# A nanobody against the DUF2203 domain-containing protein

An arginine stands among leucines on the helical face that this nanobody is modelled to cover. What can a binder offer to a positive charge and to greasy side chains at the same time?

The target is the DUF2203 domain-containing protein from an Actinomycetes bacterium. Every structure and every binding effect described here is inferred by computation; none has been observed.

Target sequence: MTDERLFTIAEANAELDELRGRLPRLREARQRLIDTSERITSAVEVDGGGVEGSDWFRAQESLKAELLWLADRGILLRDPETGLIDFPAERDGMRVFLCWQLGEDEVAWYHDEQTGFSGRKPV

Starting nanobody: QVQLQESGGGLVQAGGSLRLSCAASERTFRLYAMGWFRQAPGREREFLAQIRASDGSTYYAESVKDRTTISRDNAKNTVYLEMNNLNADDTGIYFCAANTVPLGGLPNFFLYWGQGTQVTVSS

Here is the predicted structure of the unmutated complex.
Amino acid sequence: MTDERLFTIAEANAELDELRGRLPRLREARQRLIDTSERITSAVEVDGGGVEGSDWFRAQESLKAELLWLADRGILLRDPETGLIDFPAERDGMRVFLCWQLGEDEVAWYHDEQTGFSGRKPV
Amino acid sequence: QVQLQESGGGLVQAGGSLRLSCAASERTFRLYAMGWFRQAPGREREFLAQIRASDGSTYYAESVKDRTTISRDNAKNTVYLEMNNLNADDTGIYFCAANTVPLGGLPNFFLYWGQGTQVTVSS
Repeated sequence: MTDERLFTIAEANAELDELRGRLPRLREARQRLIDTSERITSAVEVDGGGVEGSDWFRAQESLKAELLWLADRGILLRDPETGLIDFPAERDGMRVFLCWQLGEDEVAWYHDEQTGFSGRKPV
Repeated sequence: QVQLQESGGGLVQAGGSLRLSCAASERTFRLYAMGWFRQAPGREREFLAQIRASDGSTYYAESVKDRTTISRDNAKNTVYLEMNNLNADDTGIYFCAANTVPLGGLPNFFLYWGQGTQVTVSS
């Protein structure tokens, strides 16, 4: 329980280059699993040992690796499609989240637990 | 890291019921979903049910939905599985699973797993 990392703005910004590489891979792996599952279900009685099975396995391992990387660093992924990220942080003695979405430049926003992304404010 | 501990397994008479518990080491704000799977001897692991931490939404495998209930006690970080009208086909190892990220489109993908608890249904 005591494992929650709190980020400064500088620490959060230092993660962005890695996130820019990882979040697209995570999104792609997730999408491949969704697509492969739909094909396997539709094809009924596919043995799963061919090319589809190997691709499915690689996508599963890739997704696991990216999710574990985030978990190990205390970074919260809120929406895998948009790449919406929260970094746990503290501002004026209050628990907040530094908020960043894939495609944005620097970490420029925060929100509290109650308001979420829609209520984010400039840092 | 999320650690999961199942309990409540054992020997159950046919026609009886089971109630399994799964305690999570992670606080609820970091958990997105928890679920239950089982594995019968010689068979693949089978999804049974899941519950979303944020709003308590539930989803059940069609094969067991009529006799299965998943519930959650957020204060205890514990999820429960109740299953009624047991038969020999329900014998197997029951696993708890959890995610910390919303993975829409992948209801059967879970990142963290417990060790499992044996349920044996006698005639």

Residues are numbered sequentially along each chain. The arginine is the target's R30, with L26, L33 and I34 nearby on its helices. In the starting model the binder's CDR3 covers most of this site. The backbone of G104 hydrogen-bonds to R30, L106 packs on R30, L33 and I34, and F109 and L111 lie along neighboring helical residues. From CDR1, R27 packs on the target's M1.

## 1. Positions 27 and 104

What happens when R goes to M at position 27 in CDR1, and G to W at position 104 in CDR3?

The mutant is predicted to impair binding, so the parent sequence stays as it was. Before the swaps, R27 packs on the target's M1 and G104 gives R30 a backbone hydrogen bond. Afterward the model cannot place the binder reliably, so no new contacts can be read. The large tryptophan may crowd a spot that glycine fits, though the pair does not show which swap matters more.

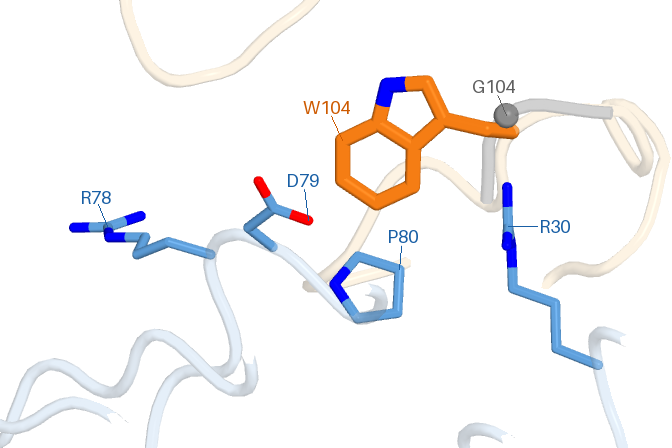
G to W at position 104, with the old side chain in gray, the new one in orange and the target's R30, R78, D79 and P80 in blue. Only one of the repeated predictions is pictured each time, with dashes for its possible hydrogen bonds; the description keeps to bonds found in a majority of the models.

## 2. Positions 106 and 111

Two CDR3 leucines change together: L to T at position 106 and L to A at position 111. How much does the interface depend on them?

Predicted affinity decreases sharply, and the parent sequence is kept. In it, L106 packs on the target's R30, L33 and I34, while L111 packs on K64, L67 and L68. The mutant has no dependable modelled pose. A likely reason is that both replacements are smaller, and so cover less of a largely nonpolar surface.

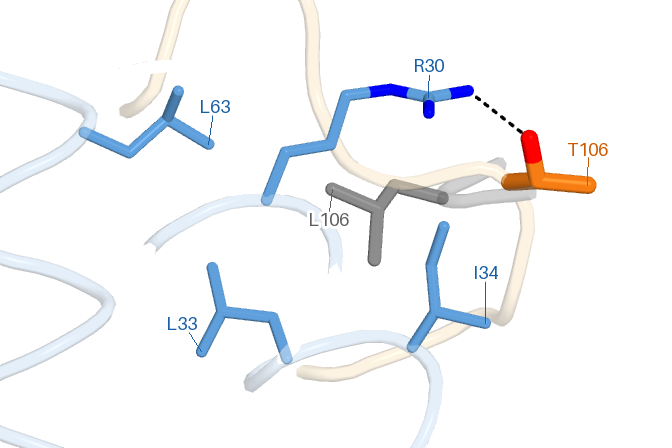
L to T at position 106, beside the target's R30, L33, I34 and L63.

## 3. Positions 27, 28 and 101

Now take R to Q at position 27 and T to Y at position 28, both in CDR1, with V to T at position 101 in CDR3. Does the trio help or hurt?

The mutant is predicted to stabilize the complex, and it becomes the new parent sequence. The direct contacts explain little. Q27 gives up M1 for faint contact with the target's T2 and D3, Y28 has no lasting contact, and T101 packs on L67 and L77 just as V101 did. The clearest gain is at an unchanged residue, F29, which now packs on L76. Credit belongs to the trio, not to any one swap.

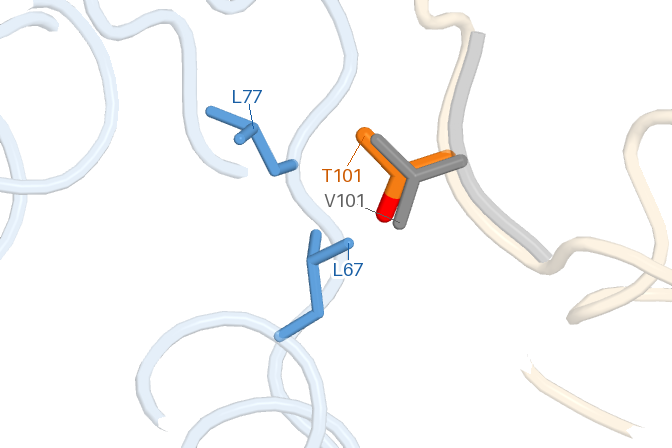
V to T at position 101, beside the target's L67 and L77.

## 4. Positions 27 and 53

Position 27 changes again, Q to Y, alongside A to L at position 53 in CDR2. What does an aromatic ring do here?

Predicted binding is stronger, and both swaps are carried forward. Where Q27 made only faint contact, Y27 packs on the target's E4; L53, like A53, touches nothing steadily. T101 now hydrogen-bonds through its side chain to the backbone of L77 and packs on P80, but it leaves L67, and F29 leaves L76. The larger tyrosine probably covers more of the target's N-terminal stretch than glutamine did, although the share due to L53 is unknown.

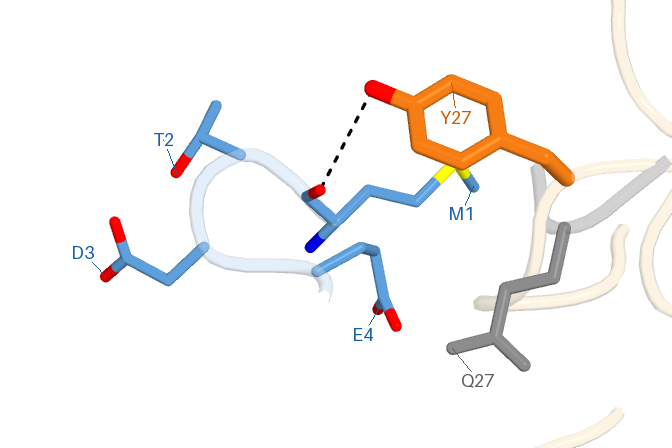
Q to Y at position 27, beside the target's M1, T2, D3 and E4.

## 5. Positions 27, 28 and 104

Suppose Y goes to F at position 27, Y to M at position 28, and G to F at position 104. Does the tyrosine need its hydroxyl, and can position 104 hold a ring?

The mutant scores about level with the parent sequence, which therefore stays in place. F27 still packs on E4 and adds M1, M28 loses a faint touch on the target's E113, and F104 keeps the backbone hydrogen bond to R30. Elsewhere F29 gains P88, T101 regains L67, and the binder's own R30 hydrogen-bonds to the backbone of the target's G74. These gains bring no clear predicted benefit. At position 27, an aromatic ring may matter more than the hydroxyl.

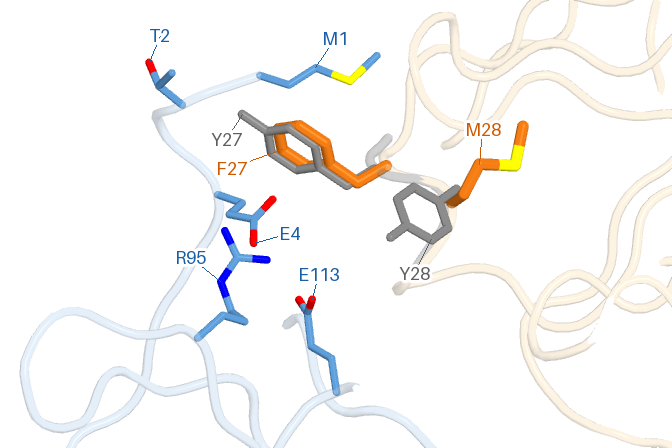
Y to F at position 27 and Y to M at position 28, beside the target's M1, T2, E4, R95 and E113.

## 6. Positions 99 and 105

Both of these CDR3 residues sit at or beyond the edge of contact. What could N to L at position 99 and G to T at position 105 change?

By the computed score the mutant is superior, and it replaces the parent sequence. Neither new side chain steadily touches the target; G105 had only brushed I34. The differences lie nearby. L103 takes over the backbone hydrogen bond to the target's R30 from G104 and also packs on that arginine, Y27 gains D3, and F109 gives up Q60 and K64. Any benefit must be indirect, and the contacts do not say which swap supplies it.

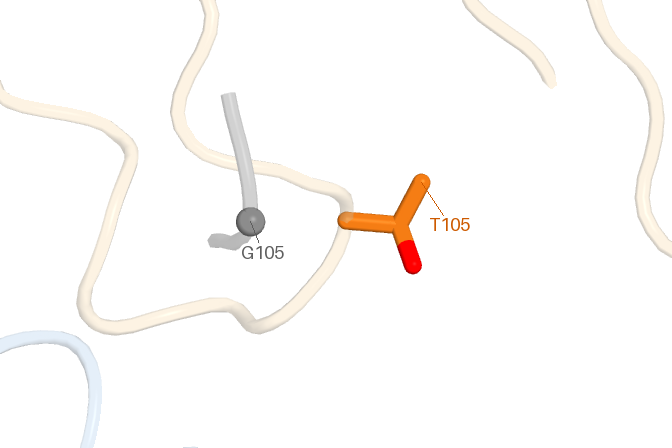
G to T at position 105, with the old binder laid onto the new pose and no target residue close enough to be drawn.

## 7. Positions 108 and 109

Next, N goes to A at position 108 and F to H at position 109, side by side in CDR3. Can the loop spare them?

The mutant is predicted to destabilize the complex by a large margin, so the parent sequence is unchanged. There, N108 packs on the target's L33 and W56 and hydrogen-bonds to Q60, while F109 packs on R30, L33, I34 and L63. With both replaced, the modelled placement is no longer trustworthy. Alanine has no polar group to offer Q60, and histidine is more polar than phenylalanine, a plausible mismatch for the leucines.

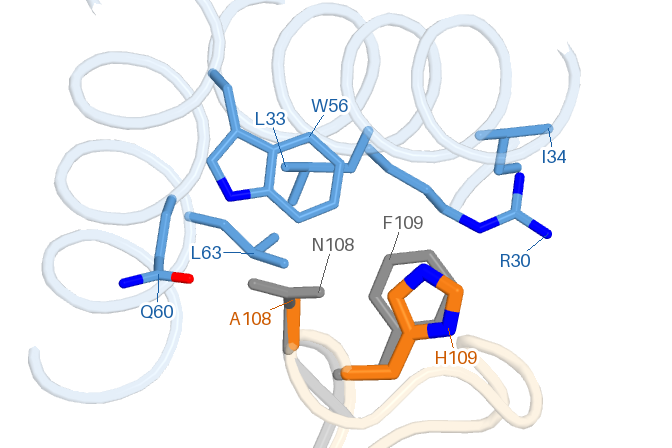
F to H at position 109 and N to A at position 108, laid onto the earlier design's pose, beside the target's R30, L33, I34, W56, Q60 and L63.

## 8. Positions 30 and 103

Here the binder's own R30, in CDR1, becomes G, and L becomes T at position 103 in CDR3. Which contacts are at stake?

Predicted binding is much weaker, and neither swap is kept. The binder's R30 only grazes the target's D3, E4 and R5. L103 does more: its backbone hydrogen-bonds to the target's R30, and it packs on R30, L67 and P80. The mutant yields no pose worth reading. Threonine is smaller and more polar than leucine, which may suit L67 and P80 poorly.

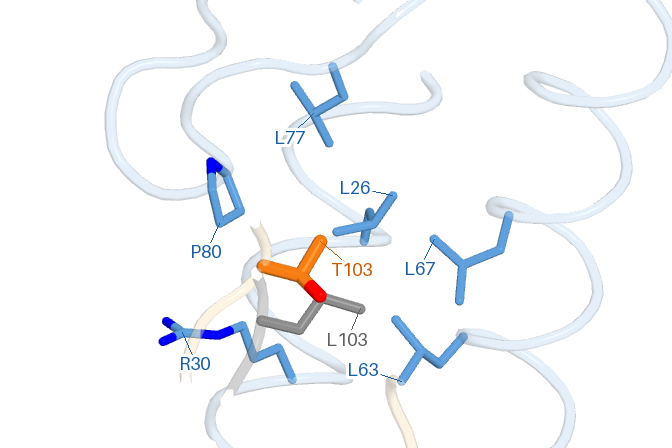
L to T at position 103, laid onto the earlier design's pose, beside the target's L26, R30, L63, L67, L77 and P80.

## 9. Positions 30 and 101

R to G at position 30 appears again, now with T to R at position 101. Would a long, charged side chain reach further across the site?

The computed score makes this mutant far inferior, and the parent sequence remains. T101 packs on the target's L77 and P80, both nonpolar, and the binder's R30 lies near the acidic D3 and E4. The new pose is too uncertain to interpret. One inference is that arginine's charge finds no partner beside L77 and P80, but the glycine swap may contribute too.

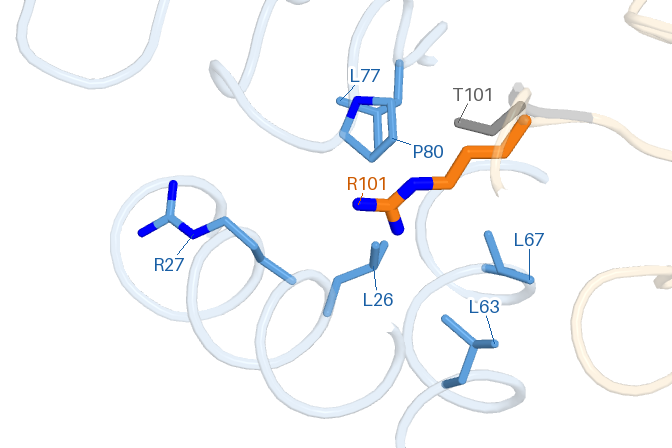
T to R at position 101, laid onto the earlier design's pose, beside the target's L26, R27, L63, L67, L77 and P80.

## 10. Positions 30, 101 and 108

Three swaps come together: R to N at position 30, T to Y at position 101, and N to M at position 108. If one position gains many contacts, does the whole design gain?

It does not: the mutant is predicted to impair binding severely, and the parent sequence stands. Y101 packs on the target's L67, L70, A71 and L77, and its side chain hydrogen-bonds to the backbone of A71 and I75. Yet the binder shifts, M108 loses L33, W56 and Q60, and F109 trades R30 for Q60, K64 and L67. Methionine cannot replace asparagine's polar group, which may be part of the cost.

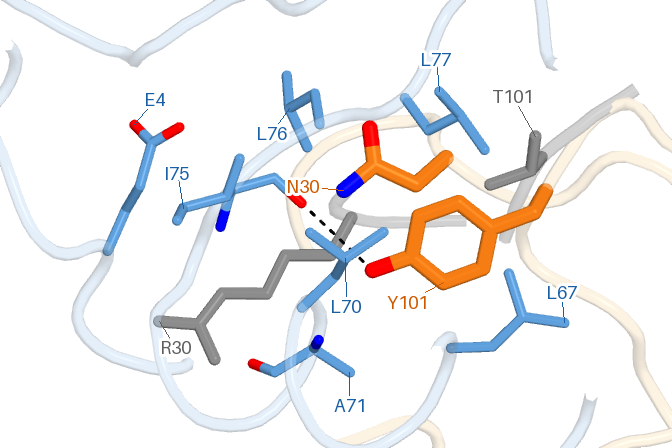
T to Y at position 101 and R to N at position 30, beside the target's E4, L67, L70, A71, I75, L76 and L77.

## 11. Positions 106 and 109

These swaps look modest: L to V at position 106 and F to Y at position 109. Are close relatives good enough?

Predicted affinity drops heavily, so both are left out. L106 had packed on the target's L33, I34 and S37, but V106 reaches nothing steadily. Y109 keeps only Q60, in place of R30, L33, I34 and L63. The binder moves, and N108 loses L33. Valine is shorter than leucine and tyrosine more polar than phenylalanine; either difference could matter here.

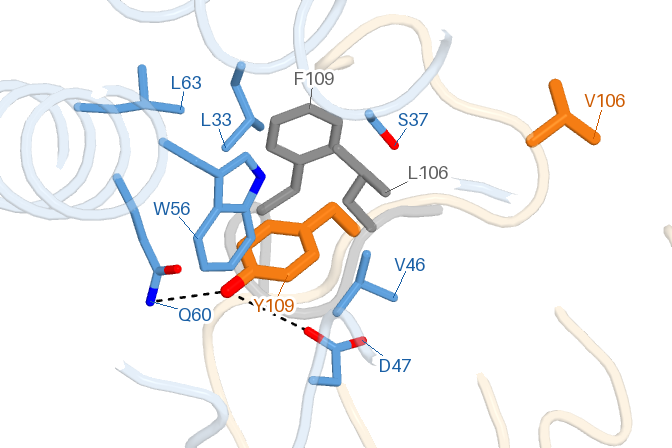
F to Y at position 109 and L to V at position 106, beside the target's L33, S37, V46, D47, W56, Q60 and L63.

## 12. Positions 100, 106 and 108

Try T to S at position 100, L to F at position 106, and N to T at position 108. Could a bigger ring fill the leucine's place?

The mutant is predicted to destabilize the complex strongly, and the parent sequence carries on. None of the three new side chains holds a steady contact. The binder shifts, P102 loses the target's R78, L103 loses L67, and F109 leaves R30 for Q60, K64 and L67. Phenylalanine may be too bulky for the place L106 occupies, though three swaps at once leave that open.

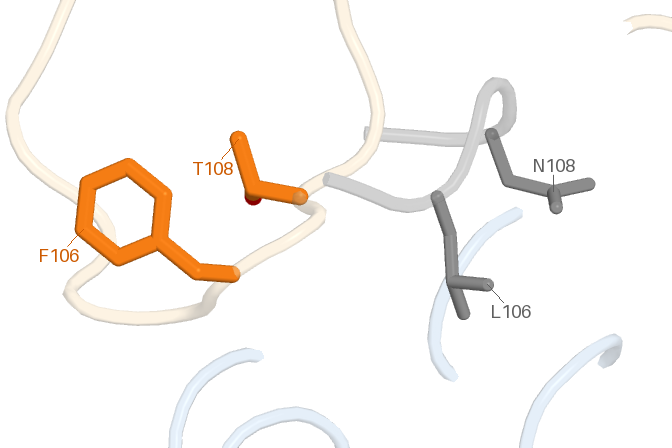
N to T at position 108 and L to F at position 106, with the old binder laid onto the new pose and no target residue close enough to be drawn.

## 13. Positions 101 and 106

What if both positions become nonpolar in a new way, T to I at 101 and L to M at 106?

Predicted binding is far weaker, and the parent sequence is retained. I101 looks well placed, packing on the target's L67, L77 and P80. M106, however, touches only W56, having lost L33, I34 and S37. The pose also shifts, costing L103 its backbone hydrogen bond to R30 and P102 its packing on R78. Similar greasiness does not seem to be enough at position 106; side-chain shape may count as well.

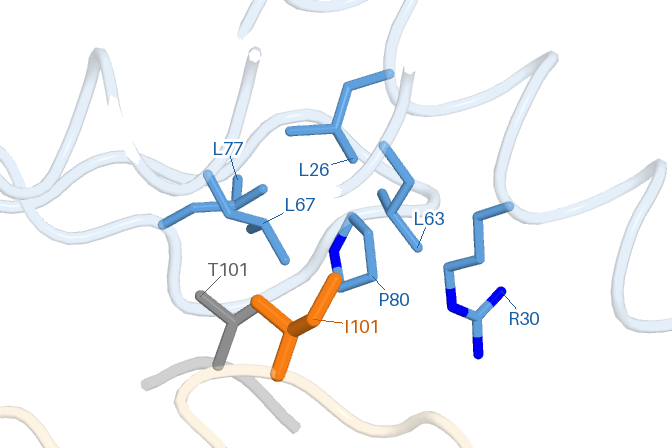
T to I at position 101, beside the target's L26, R30, L63, L67, L77 and P80.

## 14. Positions 106 and 112

L to F at position 106 returns with a different companion, Y to V at position 112. Does the new company change the result?

The mutant is again inferior by a wide computed margin, and nothing is carried forward. L106 packs on the target's L33, I34 and S37, whereas Y112 only skims A71. The mutant's pose is too unsure to give contacts. Since Y112 has little to lose, the bulkier ring at 106 is the likelier problem, but this pair cannot prove it.

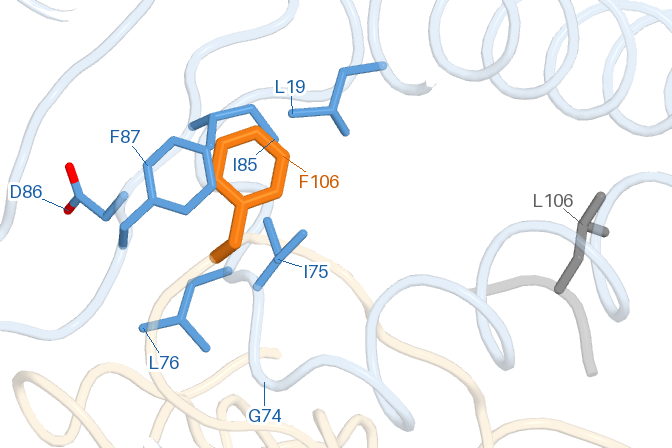
L to F at position 106, laid onto the earlier design's pose, beside the target's L19, G74, I75, L76, I85, D86 and F87.

## 15. Positions 30 and 101

Consider R to L at position 30 with T to S at position 101. Serine keeps threonine's hydroxyl, so is it an even exchange?

The pair is predicted to impair binding greatly, and the parent sequence stays. T101 packs on the target's L77 and P80, and the binder's R30 lies near D3, E4 and R5. No reliable pose emerges for the mutant. Leucine removes a positive charge close to two acids, and serine is smaller than threonine; either could contribute.

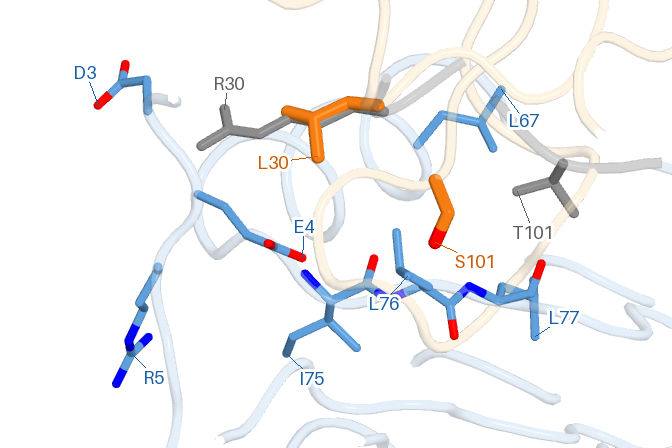
R to L at position 30 and T to S at position 101, laid onto the earlier design's pose, beside the target's D3, E4, R5, L67, I75, L76 and L77.

## 16. Positions 103 and 109

Now L goes to M at position 103 and F to V at position 109. Can one side chain's reach make up for another's loss?

Apparently not, as predicted affinity falls by a large amount and the parent sequence is unchanged. M103 packs on the target's L26, R30, L63, L67 and P80, more partners than L103 had, but its backbone hydrogen bond to R30 is gone. V109 only grazes L63 and L67. Valine is much smaller than phenylalanine and not aromatic, which probably leaves the leucines poorly covered.

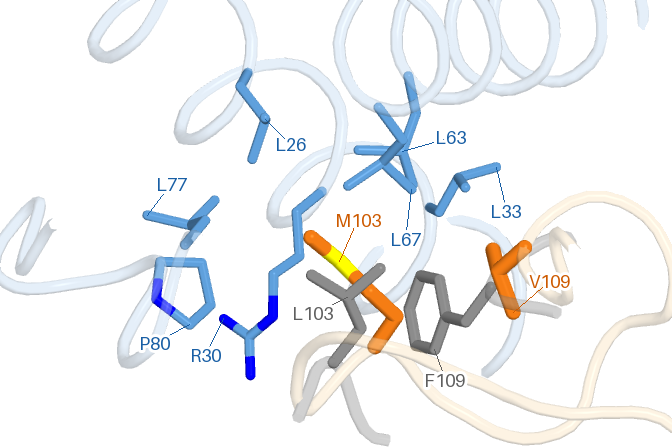
L to M at position 103 and F to V at position 109, beside the target's L26, R30, L33, L63, L67, L77 and P80.

## 17. Positions 33 and 108

Finally, A goes to D at position 33 in CDR1 and N to G at position 108. What does the loop lose along with the asparagine side chain?

A great deal, it seems: the mutant is predicted to destabilize the complex markedly, and it is set aside. G108 has no side chain to pack on the target's L33 and W56 or to hydrogen-bond to Q60. Neither A33 nor D33 makes a steady contact, yet Y27 loses D3 and T101 loses P80. The missing asparagine is the more visible cause, though a buried or misplaced charge at 33 cannot be excluded.

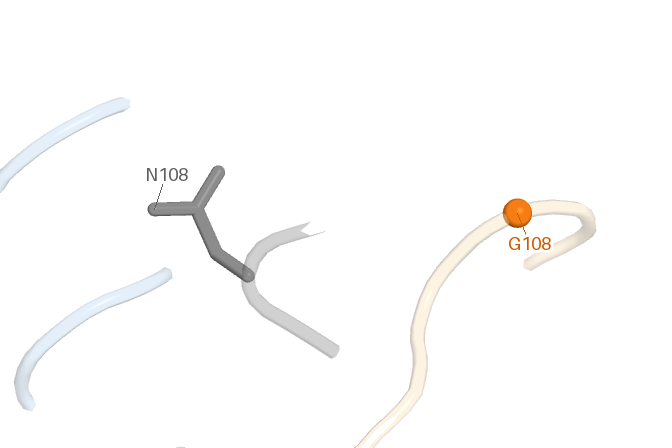
N to G at position 108, with the old binder laid onto the new pose and no target residue close enough to be drawn.

## The best design

The overall best is the mutant that added L99 and T105. With Y27, Y28, L53 and T101 from earlier rounds, it differs from the start at six positions, and its predicted binding is far stronger than the starting design's.

Best nanobody: QVQLQESGGGLVQAGGSLRLSCAASEYYFRLYAMGWFRQAPGREREFLAQIRLSDGSTYYAESVKDRTTISRDNAKNTVYLEMNNLNADDTGIYFCAALTTPLGTLPNFFLYWGQGTQVTVSS

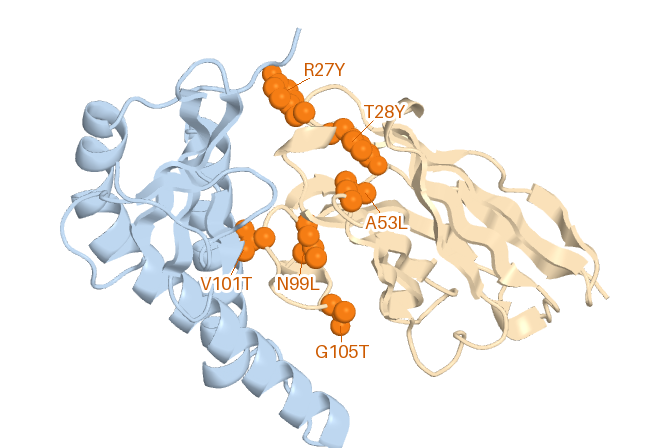
The whole final complex, with the target in pale blue, the binder in pale orange and the side chains that differ from the start as orange spheres.

## What this target wants from a binder

The predictions favor a mostly nonpolar CDR3 with a few well-placed polar contacts. L106 and F109 cover the target's L33 and I34. At 106, threonine, valine, phenylalanine and methionine all coincide with large predicted losses; at 109, so do histidine, tyrosine and valine. Leucine and phenylalanine are the choices to keep.

Position 108 favors asparagine, which packs on L33 and W56 and hydrogen-bonds to Q60. Alanine, methionine, threonine and glycine all appear in much weaker mutants. Position 103 favors leucine, whose backbone also meets the target's R30. L111 packs on L67 and L68, and its one swap, to alanine, came in a poor pair.

Position 101 favors threonine, against L77 and P80. Arginine, tyrosine, isoleucine and serine fared badly there, but always beside another swap. The binder's R30 is best left alone for the same reason, with the same doubt. At position 27, near D3 and E4, an aromatic residue is favored, and tyrosine and phenylalanine look similar.

Y28, L53, L99 and T105 arrived in favorable sets without steady contacts of their own, so their separate worth is unknown. One blemish remains: the binder's E26 sits close to the target's D3, like charge near like, and no swap there has been tried.

Above all, avoid judging a swap by its own new contacts. Y101 and M103 each gained partners while their mutants were predicted to bind far more weakly.